Q: What are the target and the starting binder?

A: The target is a nuclear transport factor 2 family protein from Actinomycetota, possibly one domain of it: MTEEHPNAALVRRLFAAFGRDPKVIAAALSRDVVWRVPGNTAMSGEYRGPLDVVAFLRRTGTETEGTYRSSLHTVLADDDWAVAIYRAMGTRNGIDLDVDQALVMRISDGRITEVTAVPLDSSFDAFWA

The starting design is a 63-residue helical minibinder: MSLVQRHIRVFASFAERIPRKHLEWFLRVVEAYLEQAEAAGDDEEDLERLRELIEEIRRRARR

Backbone model:
């Protein structure tokens, strides 16, 4: 029995690339990817296409002076979807974040086509204000 | 089919397959998703389906 679905492995590679390898991030995304961040923060909105997504992810690093980290708890996946649940940590303007978050991802042909961020803690909004 | 309706189908499918030890994590995700959908003013029928799913997951987590 295989231990892990290929789409779960894709998501793990994506998380390992955060803050390290934008080419790996872009390669995991479809040309038409849409990444949705809810709320009314400076980071909230829709990011369309791999270049805009990579820029958004880079901004999480620059806004936190390189302290932003994402650590996977678990990944659920099937042929079409994945849900990643992870810990997000960082410091911005002297305020610390240490919360859980999730990404709900649609995957097609080995590439991520949609991402919806699901913050699990209300302090997410205050941190990214 | 709306984005919320697609997510509801995904959550329902994963709820059937997720190992028991991860049910609490998954429940938190669906609860937070409902909160976002309520704040966004999403369709009440979709919100009710999310509430029903949450109760189903809670029942399974208690067993």

Q: Where do they meet?

A: The binder's first two helices lie across target strands carrying Leu76, Trp81, Val83, Ile85, Val104 and Val118, with charged residues nearby and Leu120 in a loop. All structures and binding outcomes here are computed, not measured. Each mutant changes the binder and is compared with the reference, the best design so far.

Q: What does p.His22Glu do?

A: His22, in helix 2, only grazes the target's Thr74. The mutant is a better predicted binder and becomes the reference. Glu22 rests against Thr74, and this closer fit between polar side chains may explain the gain.

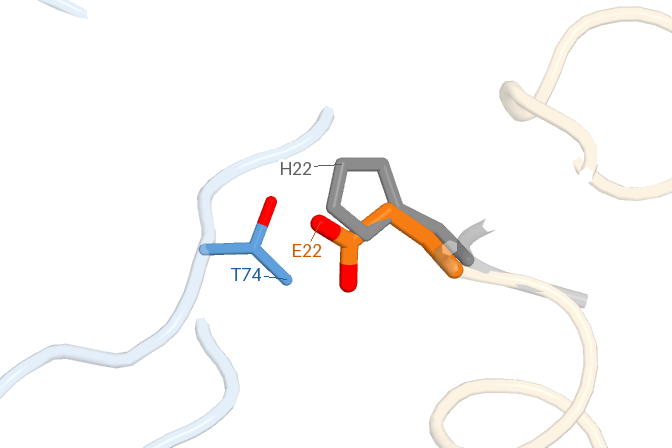
The p.His22Glu change beside target Thr74, with the old side chain gray, the new one orange and target residues blue. Dashes in these pictures mark polar contacts in a single prediction; some don't hold up in repeat predictions, and the text doesn't count them.

Q: And p.Lys21Arg, next door?

A: Lys21 has no lasting contact with the target. The prediction is essentially unchanged, so the reference stays. Arginine keeps the charge and finds no partner either.

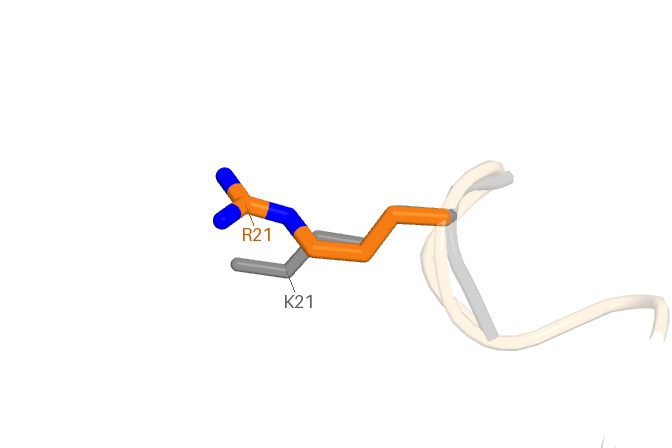
The p.Lys21Arg change, with no target residue close enough to draw.

Q: What about p.Arg6Gln+p.Phe14Leu+p.Arg17Leu, in helix 1?

A: Arg6 lies against the target's Trp81 and pairs with Glu114, near the like-charged Arg106. Phe14 covers the target's Leu76, Ala77, Asp78, Trp81, Ala82 and Val83, while Arg17 pairs with Asp78. The predicted effect is strongly negative. Gln6 still touches Trp81, but both salt bridges disappear, and Leu14 reaches only Leu76 and Val83. Lost charge pairing and reduced coverage could each contribute.

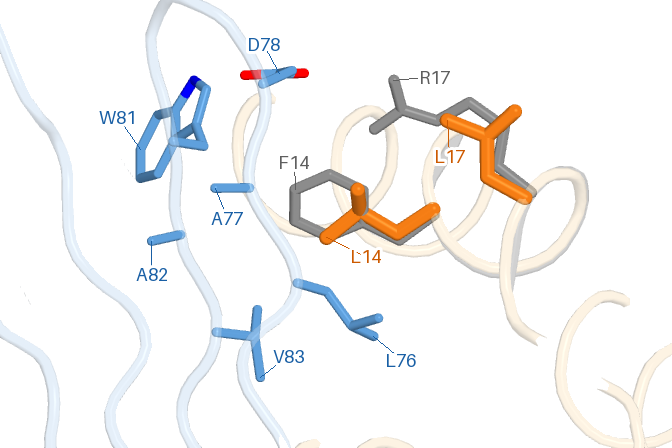
The p.Phe14Leu and p.Arg17Leu changes with target Leu76, Asp78, Trp81 and Val83.

Q: How does p.Arg6Tyr+p.Val10Glu+p.Tyr33His fare?

A: Arg6 and Val10 both touch the target's Trp81, and Tyr33, in helix 2, meets its Val118. This mutant comes out far behind in the prediction. Glu10 hydrogen-bonds to Trp81, but Tyr6 loses hold of the target and His33 merely brushes Val118. The binder's Leu3 and His7 also lose contacts. These losses seem to outweigh both the hydrogen bond and a new salt bridge from binder Arg28 to target Asp121.

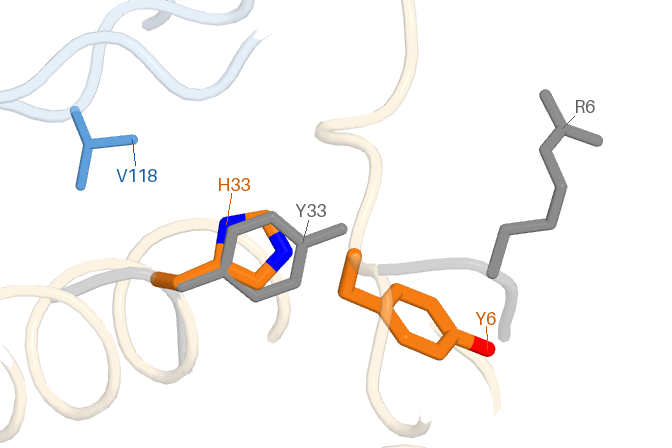
The p.Arg6Tyr and p.Tyr33His changes with target Val118, the old binder overlaid on the new pose.

Q: What happens with p.Ala32Ile?

A: Ala32, in helix 2, sits against the target's Leu120. The mutant is a much poorer predicted binder, with no reliable placement on the target. A bulky, branched side chain probably cannot fit where the helix passes so close to that loop.

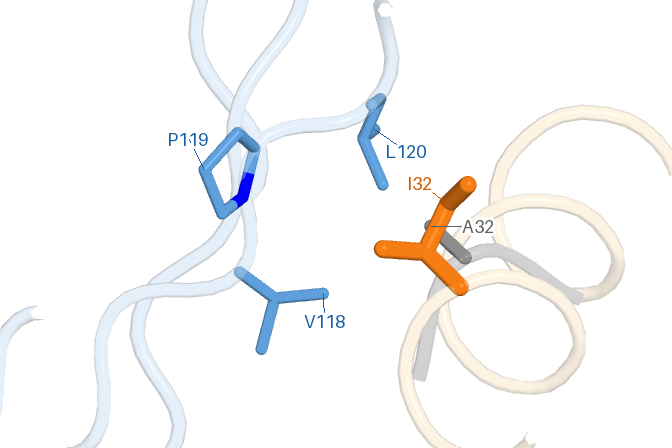
The p.Ala32Ile change with target Val118, Pro119 and Leu120.

Q: And p.Leu3Arg+p.Ile18Val+p.Gln36Met?

A: Leu3, in helix 1, touches the target's Arg36; Ile18, in a loop, its Leu76; and Gln36, in helix 2, its Pro38 and Val118. The predicted effect is positive, and all three changes enter the reference. Each keeps its partners, and binder Arg28 gains a salt bridge to target Asp121. Methionine plausibly suits its nonpolar neighbours better than glutamine, whereas Arg3 brings like charges together. No change can be credited alone.

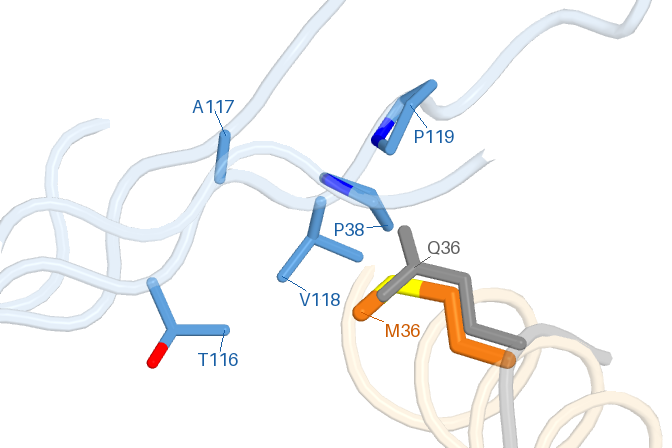
The p.Gln36Met change with target Pro38, Thr116 and Val118.

Q: What comes of p.His7Glu+p.Phe14Lys+p.Tyr33Val?

A: His7, in helix 1, contacts the target's Trp81, Val104 and Thr116, Phe14 covers the patch between Leu76 and Val83, and Tyr33 meets Val118. The mutant falls far behind in the prediction. The binder shifts: Glu7 lands on the target's Leu76, Val33 on Trp81, and Lys14 has no stable partner. Replacing rings with charged or smaller groups likely spoils the fit to this largely nonpolar surface.

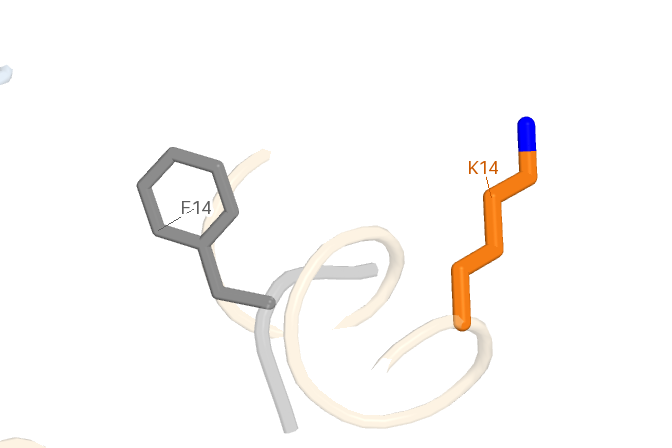
The p.Phe14Lys change, with the old binder overlaid on the new pose and no target residue near enough to draw.

Q: What does p.Ala61Leu do?

A: Ala61, in helix 3, makes no sustained target contact. The predicted effect is neutral, and alanine stays. Leu61 is also off the interface, and a hydrogen bond appearing between binder Glu22 and target Thr74 brings no evident benefit.

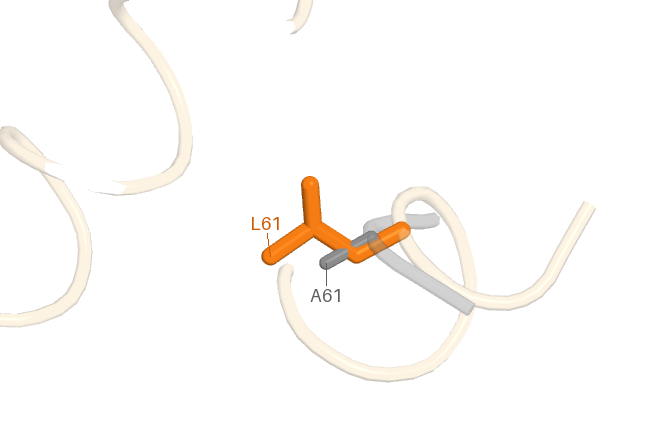
The p.Ala61Leu change, with no target residue in drawing range.

Q: How about p.Arg17Tyr+p.Val18Asn+p.Glu22Leu?

A: In this reference, Arg17 only skims the target's Asp78, Val18 touches Leu76, and Glu22 lies against Thr74 and hydrogen-bonds to His73. The result is a far poorer predicted binder whose position on the target is uncertain. Putting a polar group beside Leu76 and a nonpolar one beside His73 may mismatch both spots, though the changes cannot be separated.

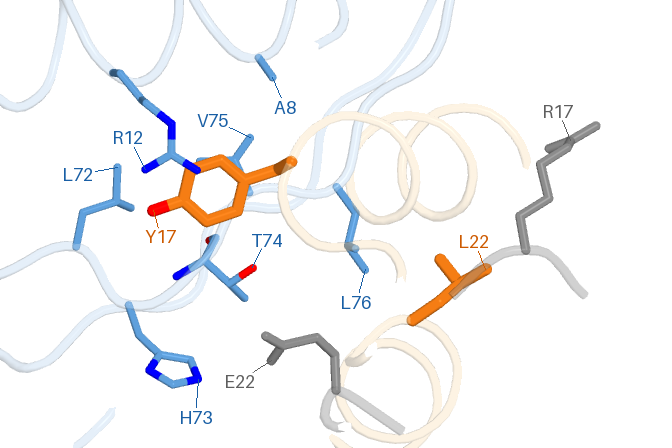
The p.Arg17Tyr and p.Glu22Leu changes with target His73, Thr74 and Leu76, the mutant overlaid on the reference pose.

Q: And p.Phe14Ala+p.Ala32Met+p.Met36Ser?

A: Phe14 fills its broad patch, Ala32 adjoins the target's Leu120, and Met36 covers its Pro38 and Val118. The predicted effect is heavily negative, and no dependable binding arrangement emerges. The mutant strips nonpolar surface from positions 14 and 36 and adds bulk at 32, any of which might be responsible.

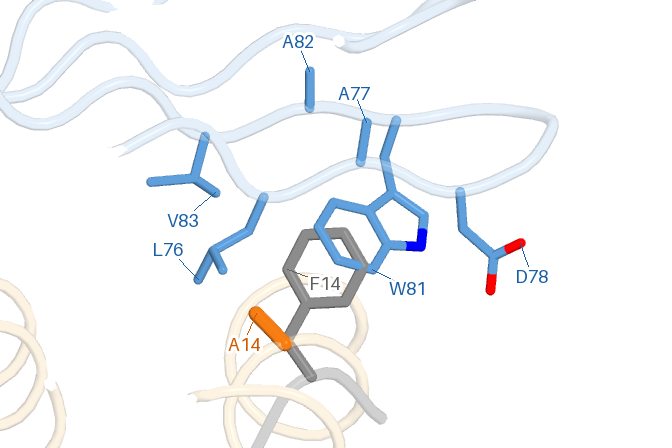
The p.Phe14Ala change with target Leu76, Asp78, Trp81 and Val83.

Q: What about p.His7Trp?

A: His7 nestles among the target's Trp81, Val104 and Thr116. The mutant comes out far behind in the prediction, without a trustworthy docked structure. Tryptophan's double ring is probably too large for a space that accommodates histidine.

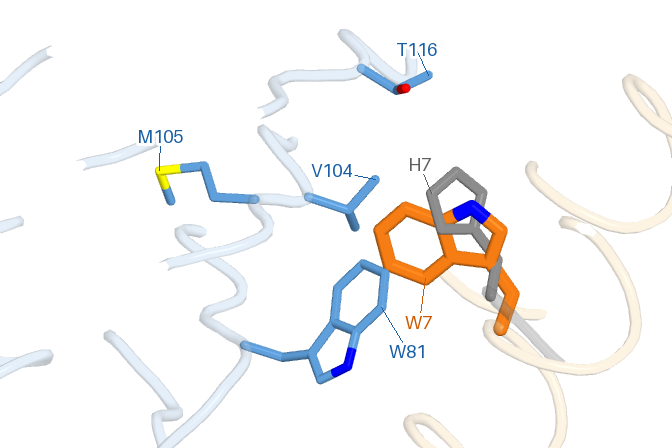
The p.His7Trp change with target Trp81, Val104, Met105 and Thr116.

Q: How does p.Ala32Gly compare?

A: Ala32 offers its methyl group to the target's Leu120. Removing it leaves the prediction about level, so alanine is kept. Gly32 lightly brushes the target's Val118, Pro119 and Leu120, while binder Val29 trades Leu120 for Val83. Given the isoleucine result, smallness seems to matter more here than the methyl contact.

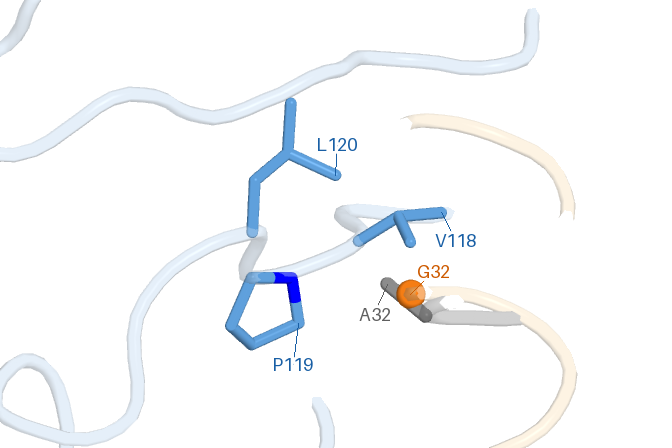
The p.Ala32Gly change with target Val118, Pro119 and Leu120.

Q: What does p.Phe26Leu do?

A: Phe26, in helix 2, leans on the target's Leu76. The mutant comes out ahead in the prediction and becomes the reference. Leu26 keeps that contact. Binder Glu22 now rests on Leu76 and hydrogen-bonds to Thr74, which binder Trp25 also reaches, although Phe14 lets go of the target's Ala82. The smaller side chain may let helix 2 settle more snugly.

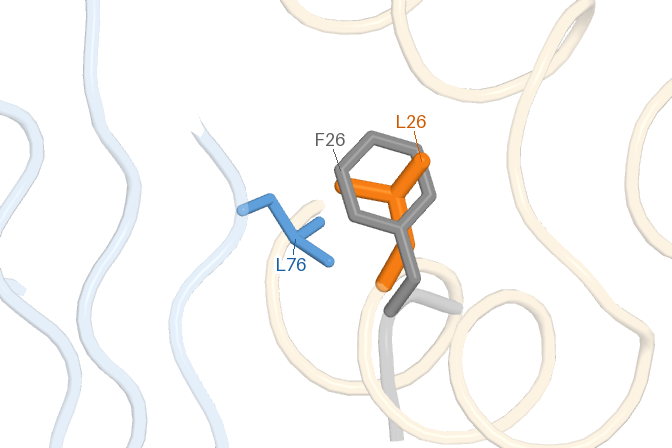
The p.Phe26Leu change beside target Leu76.

Q: And p.Lys21Arg on this reference?

A: Lys21 still has no regular target partner. The mutant again ties in the prediction and is not kept. Arg21 likewise stays unengaged, which probably explains the tie.

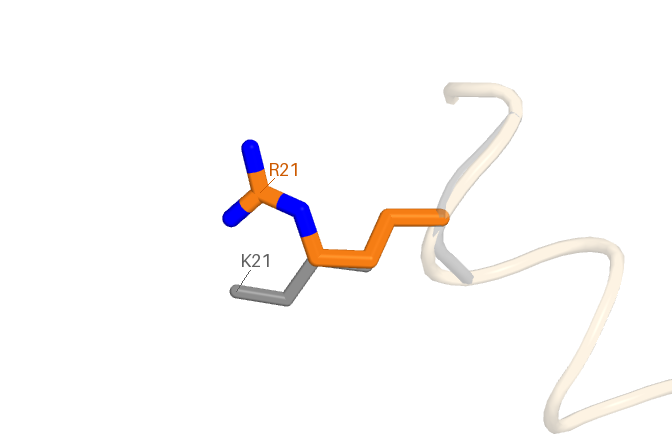
The p.Lys21Arg change, with no target residue near enough to show.

Q: What about p.Glu35Ala?

A: Glu35, in helix 2, does not hold onto the target. The predicted effect is negligible, so glutamate remains. Ala35 makes no steady contact either, and binder Glu22 resting on target Thr74 again makes little difference.

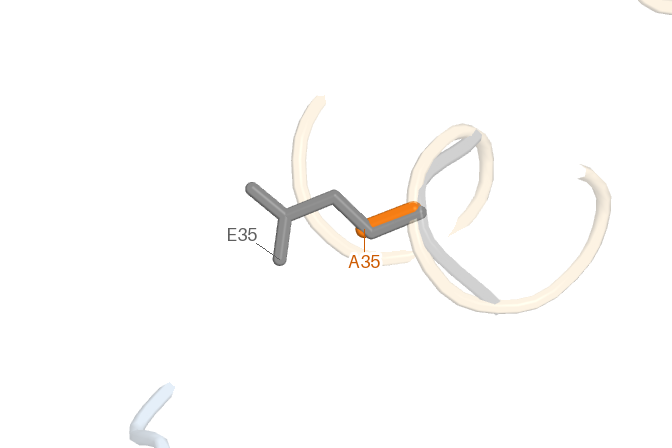
The p.Glu35Ala change, with no target residue close enough to draw.

Q: And p.Asp42Ser?

A: Asp42 lies in a loop, without persistent target contacts. The mutant is neither a better nor a poorer predicted binder, and the reference stands. Ser42 is also clear of the interface, so the charge here appears unimportant.

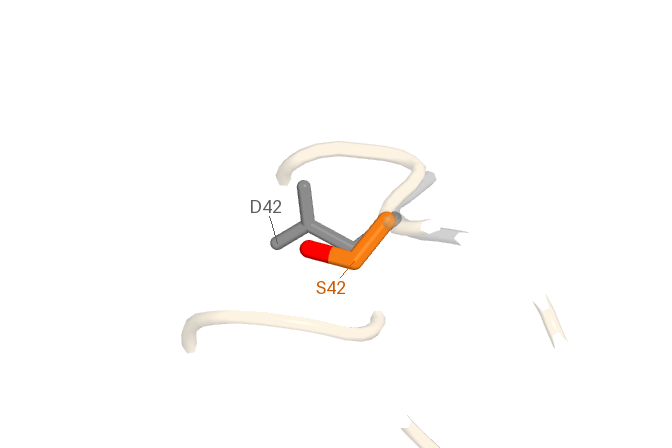
The p.Asp42Ser change, with no target residue in drawing range.

Q: Which design is best overall?

A: It carries p.Leu3Arg+p.Ile18Val+p.His22Glu+p.Phe26Leu+p.Gln36Met and is a far better predicted binder than the start, with a confidently modelled interface: MSRVQRHIRVFASFAERVPRKELEWLLRVVEAYLEMAEAAGDDEEDLERLRELIEEIRRRARR

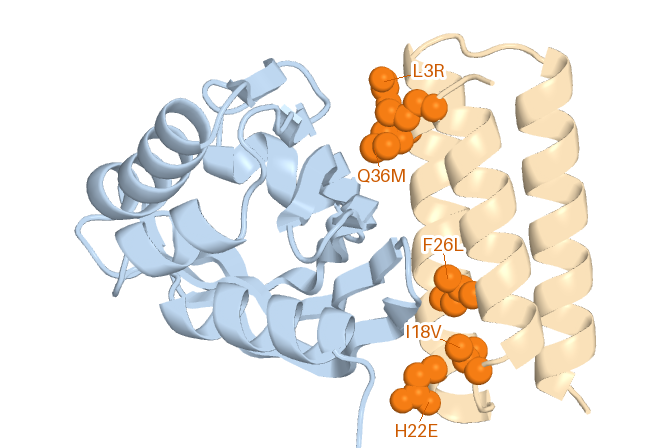
The final complex, target pale blue and binder pale orange, with side chains that differ from the start as orange spheres.

Q: What does this target want from a binder?

A: The predictions favor nonpolar coverage of its strands by carefully sized side chains. On helix 1, that means His7, Val10 and Phe14 around the target's Trp81, with Phe11 on Val104. Binder Val18 and Leu26 meet the target's Leu76, Trp25 and Val29 cover its Ile85, and Tyr33 and Met36 cover its Val118.

Around this core, the favored design pairs binder Arg6 with target Glu114, Arg17 with Asp78, and Arg28 with Asp100 and Asp121, while binder Glu22 hydrogen-bonds to Thr74.

The predictions favor keeping binder position 32 as small as alanine or glycine and avoiding tryptophan at 7. They also argue against replacing Phe14, Tyr33 or Arg6, though that evidence comes only from combined changes. The changes tried at 21, 35, 42 and 61, off the interface, offer no predicted gain.